The target is a bacterial cupin domain-containing protein.

Target sequence: MIIKGGELPASGGRKPYPIEGRQVPIQHFVVRVTTPDNPFPPHKHEQGELWYIIEGQAIVTLDGQDHLVEAGDLIVLEPWVEHGLRAEGQVTWICMG

Starting minibinder sequence: MSFYDELDDAAQDAGFAFSAAPDSEEAEAAFERVFDDLMDRLRRKGVSERKLEHAREQFEAVLDWLRRNMRRSR

Backbone model:
Amino acid sequence: MIIKGGELPASGGRKPYPIEGRQVPIQHFVVRVTTPDNPFPPHKHEQGELWYIIEGQAIVTLDGQDHLVEAGDLIVLEPWVEHGLRAEGQVTWICMG
Amino acid sequence: MSFYDELDDAAQDAGFAFSAAPDSEEAEAAFERVFDDLMDRLRRKGVSERKLEHAREQFEAVLDWLRRNMRRSR
């Protein structure tokens, strides 16, 4: 099965890939775009996640500590780690879990 | 869509709605609409009261963060 990203709808700064219910290790895969006007405020939950930076730079908040990240970086979010992301420019990134 | 996916998407929507508003009063109102919409969706899904309470707690923290980091004159 191949999902063509160019054929998917995008709104609200996100492009969800339709993998829910597929027999794969994750159930959520979303390409997100963040700019100064649509930050991803810090929050936490039981589900772990992975974030991957495709293009640009971002400031990632982990348990109240800010980290500069750039293209090629992987952010590992274990359960209950507080996590947020913001950018001074544009960053394109993957949110999956 | 899972409960946790709902939180992630709503947090992004809250960030945008708060930031795009023309002033602080509209920013608070826009945030409240995103939060109310989230809570309505979660109730329709039948999520537990514990999960509803968790969502409330996270959105209180989100609002506090937005107030501190998206400050504006007026």
């Amino acid at each position: 099965m191949i999902i063509k990203g160019g054929e998917l709808p995008a709104s609200g700064g996100r492009k969800p890939y339709p993998i829910e219910g597929r027999q794969v290790p994750i159930q959520h895969f979303v390409v997100r775009v963040t700019t100064p006007d649509n930050p991803f405020p810090p929050h936490k939950h039981e589900q772990g996640e992975l974030w991957y930076i495709i293009e640009g730079q971002a400031i990632v908040t982990l348990d109240g500590q800010d980290h500069l990240v750039e293209a090629g970086d992987l952010i590992v979010l274990e359960p209950w780690v507080e996590h947020g992301l913001r950018a001074e420019g544009q960053v394109t990134w993957i949110c999956m879990g | 869509m899972s409960f946790y996916d709902e939180l992630d998407d709503a947090a992004q929507d809250a960030g945008f709605a708060f930031s795009a508003a023309p002033d602080s009063e509209e920013a608070e109102a826009a945030f409240e609409r995103v939060f109310d919409d989230l809570m309505d969706r979660l109730r329709r899904k039948g999520v537990s009261e514990r999960k509803l309470e968790h969502a409330r707690e996270q959105f209180e923290a989100v609002l506090d963060w937005l107030r501190r980091n998206m400050r504006r004159s007026r």

All structures and binding outcomes here are a model's in silico predictions, not measurements.

The verdict on binder mutant D5→S + V62→W is reduced predicted binding. In helix 1, serine still touches target H28 but loses the aspartate's hydrogen bond to it. In helix 3, tryptophan keeps valine's contact with target P41 and adds H43 and the P42 backbone. However, binder Y4 and D8 lose hydrogen bonds to target E46 and H45, respectively. Either mutation could be responsible, and the starting design remains the running best.

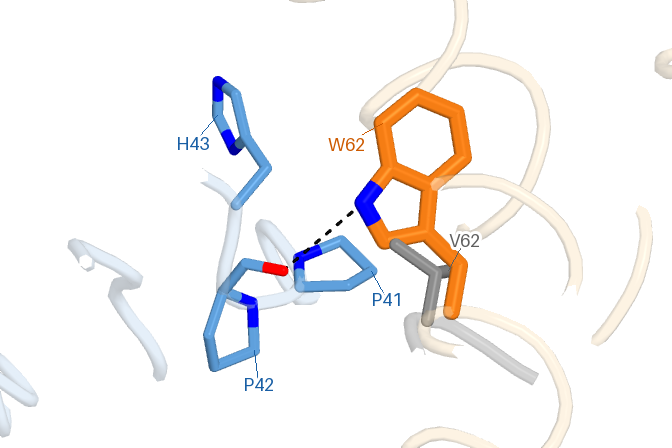
V62→W beside target P41, P42 and H43, with the old side chain gray, the new one orange and target residues blue. Throughout, dashed lines are the polar contacts of just the one model drawn; some don't hold up in repeat predictions, and the text doesn't count them.

Here is the call for Q12→W + D13→Y: predicted binding is down. Binder Q12 hydrogen-bonds to target R14, R32 and the G13 backbone, whereas tryptophan only rests against G12, R32 and F40. Tyrosine also gives up the salt bridge from binder D13 to target R14. These arginines seem to prefer polar partners, and both mutations are dropped.

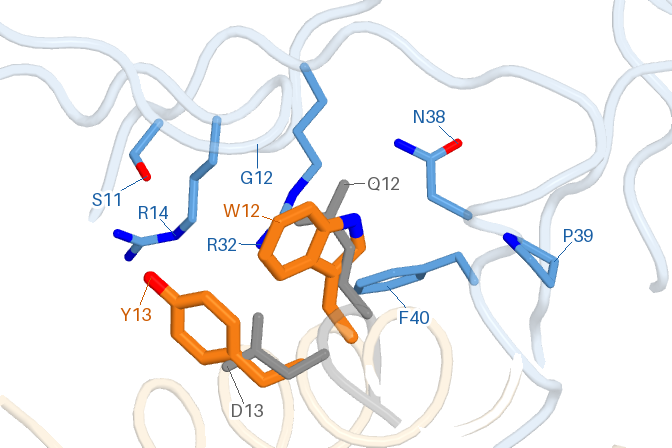
Q12→W + D13→Y near target G12, R14, R32 and F40.

When S19→A is introduced into the running best, modelled binding holds about steady. Both side chains lie against target D37, suggesting that the hydroxyl contributes little. Serine stays.

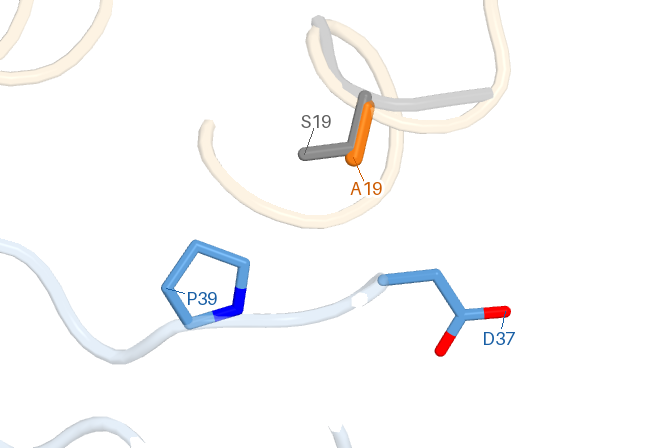
S19→A beside target D37 and P39.

Incorporating A11→V is expected to boost affinity greatly. This helix 1 alanine only grazes target P39, P41 and H43, while valine sits against the rings of F40 and H43. Its two extra methyl groups probably fill an underpacked space. The mutant becomes the running best.

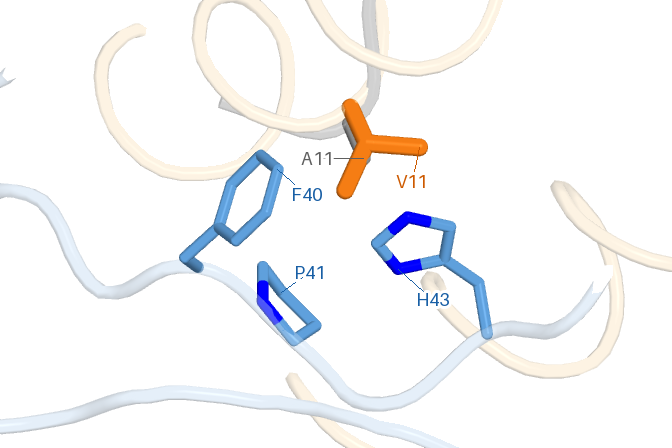
A11→V among target F40, P41 and H43.

The verdict on D9→S + M70→R is sharply reduced predicted binding. Binder D9 forms salt bridges with target R14 and R32, but neutral serine hardly reaches R14. In the binder's C-terminal loop, arginine loses methionine's contact with target P39. The missing charge pairing is a plausible cause, though the two effects cannot be separated. Neither mutation is kept.

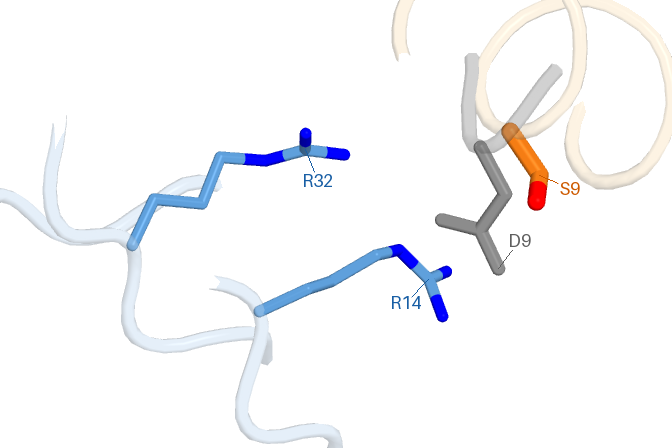
D9→S facing target R14 and R32.

For Q12→S, the call is that predicted binding is down. Serine still hydrogen-bonds to target R14 and R32 and touches F40, but loses glutamine's packing against both arginines and its bond to the G13 backbone. Reach appears to matter as well as polarity, and glutamine stays.

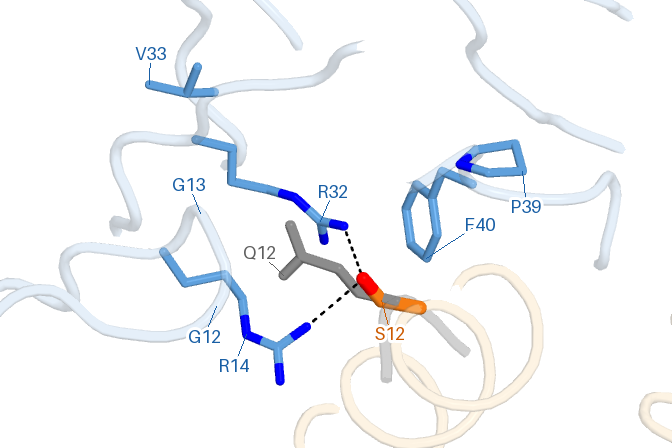
Q12→S near target G13, R14, R32 and F40.

When Y4→H + F16→A enters the running best, modelled binding improves. Early in helix 1, histidine keeps tyrosine's contacts with target H45 and Q47 but trades a hydrogen bond to E46 for one to H28. Further along, alanine touches target N38 as phenylalanine did. The new hydrogen bond may help, but the gain belongs to the pair, and both mutations are carried forward.

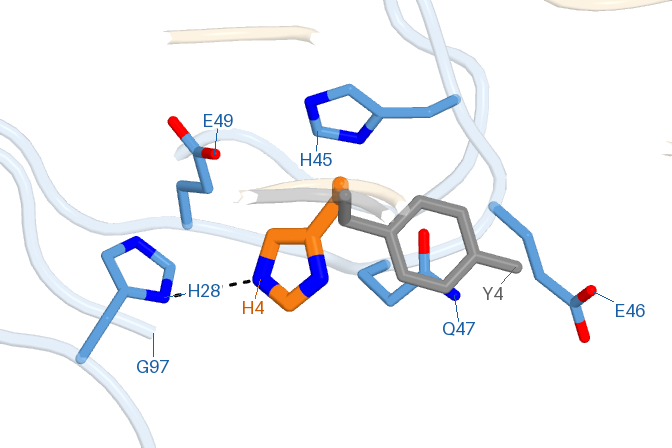
Y4→H among target H28, H45, E46 and Q47.

Incorporating A17→V is predicted to reduce affinity severely. Neither residue makes a lasting contact with the target, and the contacts gained elsewhere do not explain the loss. A β-branched side chain might disturb helix 1 or its packing within the binder. Alanine is retained.

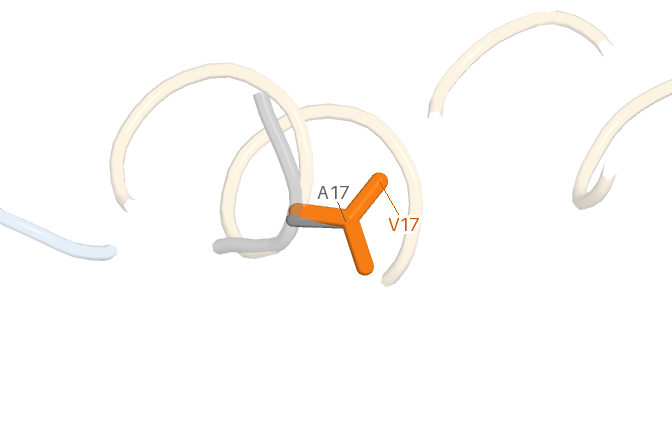
A17→V, with no target residue close enough to be drawn.

The verdict on D8→P + D9→S is much weaker predicted binding. Proline still touches target F40 but loses aspartate's hydrogen bonds to H43 and H45. Serine replaces the salt bridges to target R14 and R32 with a hydrogen bond to R14. Proline also tends to distort helices, which might be why binder H4 and L7 lose contact with target H45. The mutant is set aside.

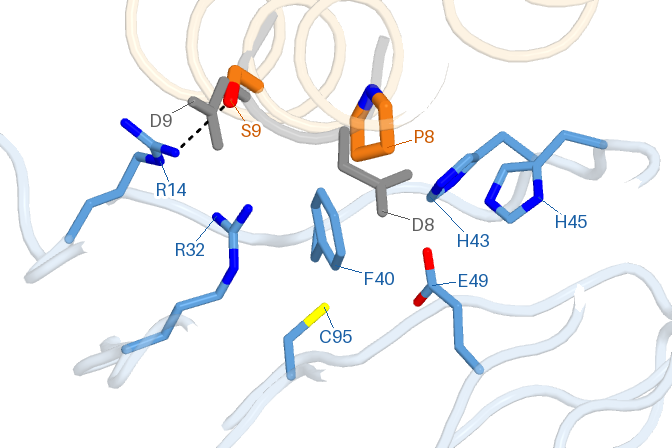
D8→P + D9→S near target R14, R32, F40, H43 and H45.

Here is the call for Q12→H: computed binding is far down. Histidine keeps a hydrogen bond to target R32 and finds the N38 backbone, but gives up G13 and R14. The rigid ring apparently cannot span the partners that flexible glutamine links, and the running best is unchanged.

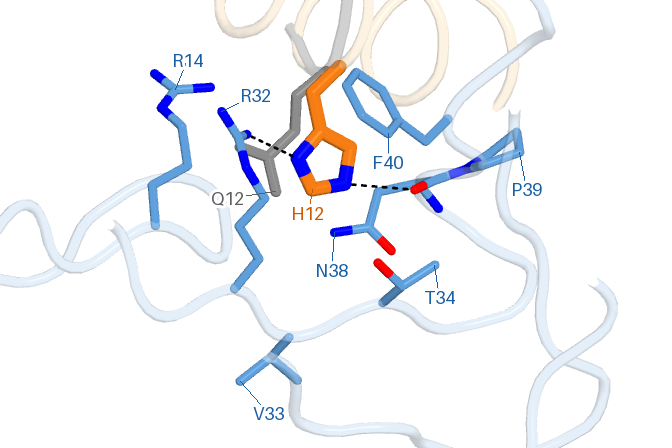
Q12→H beside target R14, R32, N38 and F40.

When D9→E is introduced, predicted binding declines steeply. Glutamate keeps the salt bridge to target R14 but loses the one to R32, and binder Q12 loses its bond to target G13. Since the charge is the same, the extra methylene probably misplaces the carboxylate. Aspartate stays.

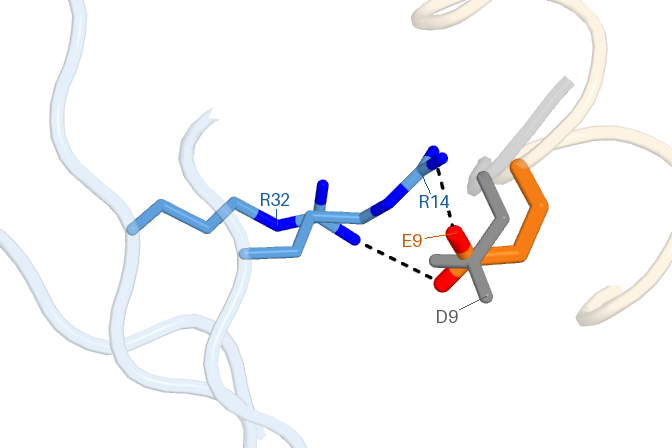
D9→E facing target R14 and R32.

Incorporating D5→A is expected to boost affinity. Alanine gives up aspartate's hydrogen bond to target H28 but still rests against it, and binder H4 gains a contact with target Q27. A small, helix-favoring residue may let this end of helix 1 settle more closely. The mutation joins the running best.

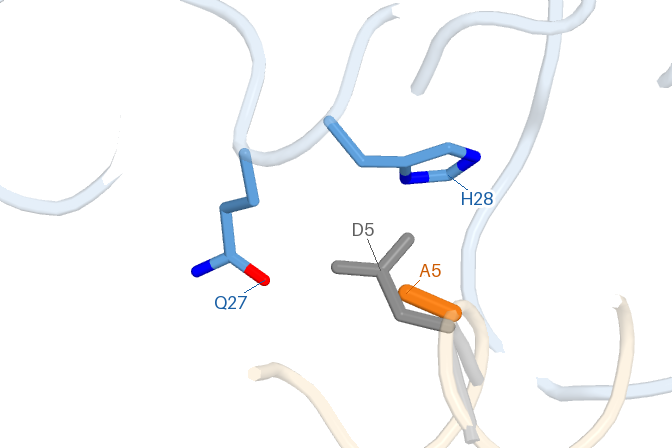
D5→A beside target Q27 and H28.

The verdict on G15→M is greatly reduced predicted binding. This helix 1 glycine just brushes target D37, N38 and P39. The mutant cannot be placed reliably on the target, so its contacts are unknown, though a long side chain may simply lack room. Glycine is kept.

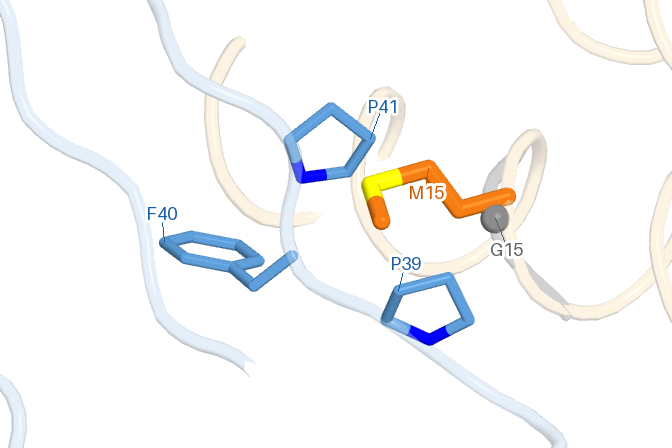
G15→M laid onto the earlier design's pose, near target P39, F40 and P41.

For G15→F, the call is that modelled binding is sharply down. The ring lies against target P39 and P41, but binder D8 and V11 both lose target F40, and binder Q12 loses its bond to target G13. As may be true of methionine, the added bulk seems to push the helix out of place. The mutation is dropped.

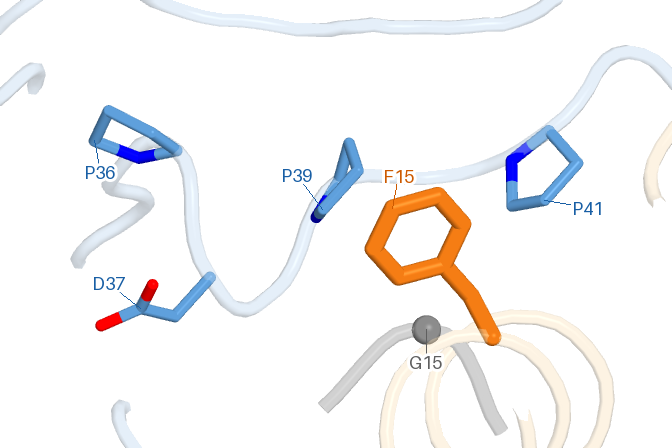
G15→F near target P36, D37, P39 and P41.

When A16→L is introduced into the running best, predicted binding holds roughly steady. Leucine keeps alanine's contact with target N38 and also reaches G12, but that extra contact appears to be worth little. Alanine stays.

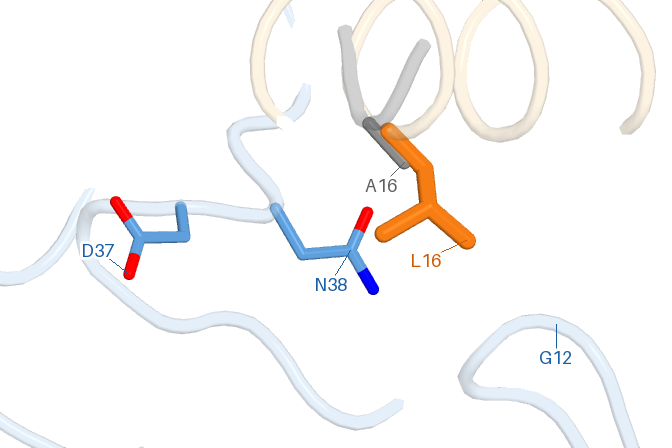
A16→L beside target G12, D37 and N38.

Incorporating H4→Y + D13→E is expected to reduce affinity greatly. Tyrosine returns to target E46 at the cost of Q27 and H28. Glutamate loses aspartate's salt bridge to target R14, and binder D9 and Q12 lose hydrogen bonds to that same arginine. Either mutation or both may be to blame, and neither is kept.

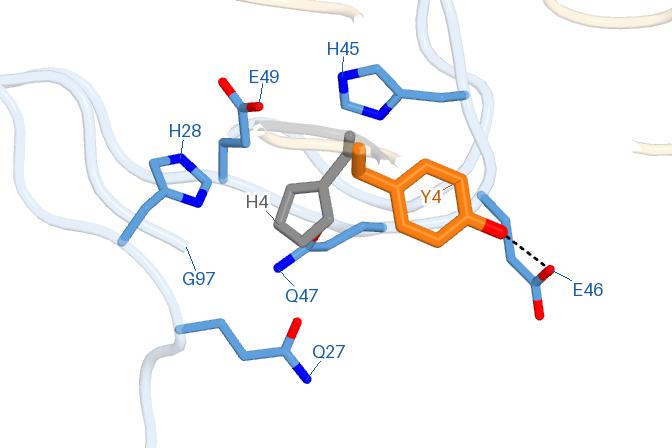
H4→Y among target Q27, H28, H45, E46 and Q47.

The verdict on D8→R + A16→Y is much reduced predicted binding. Arginine replaces a like-charge pairing near target E49 with a salt bridge, but it loses the hydrogen bonds to target H43 and H45 and brings positive charge close to R32. Binder H4 also loses its bond to target H28. Tyrosine touches target N38 as alanine does, so the contacts point toward position 8 without proving it responsible. Both mutations are discarded.

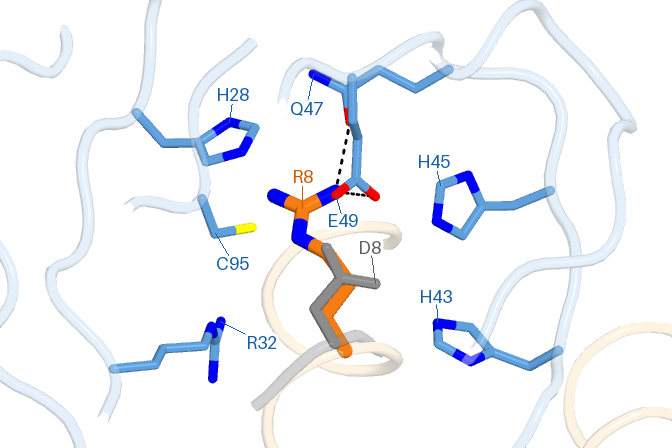
D8→R among target H28, R32, H43, H45 and E49.

The overall best design carries Y4→H + D5→A + A11→V + F16→A. It has a confidently modelled interface and is predicted to bind far better than the starting design.

Final sequence: MSFHAELDDAVQDAGAAFSAAPDSEEAEAAFERVFDDLMDRLRRKGVSERKLEHAREQFEAVLDWLRRNMRRSR

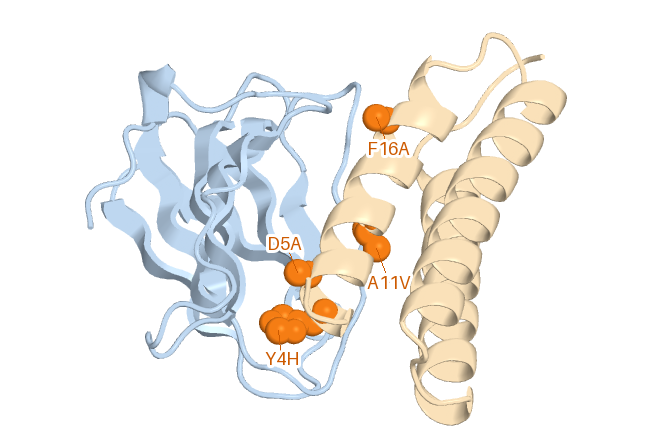
The whole final complex, with the target pale blue, the binder pale orange and side chains that differ from the start as orange spheres.

The predictions favor a binder whose helix 1 combines snug packing with precisely sized polar groups. Valine at binder position 11 fits against target F40 and H43. Target R14 and R32 are best served by aspartate at binder position 9 and glutamine at 12, while alanine suits position 5 beside target H28. Evidence from paired mutations also supports histidine at 4, aspartate at 8 for target H43 and H45, and aspartate at 13 for target R14. In helix 3, binder H54, Q58, V62, W65 and L66 cover the target loop from P39 to K44, though their preferences are largely untested.

Binder position 16 accepts alanine or leucine, and 19 accepts serine or alanine. The predictions argue against bulk at binder G15, valine at 17, and a longer acid at 9 or a shorter or aromatic residue at 12. Proline and arginine at 8 also look unfavorable, although each is seen only alongside another mutation.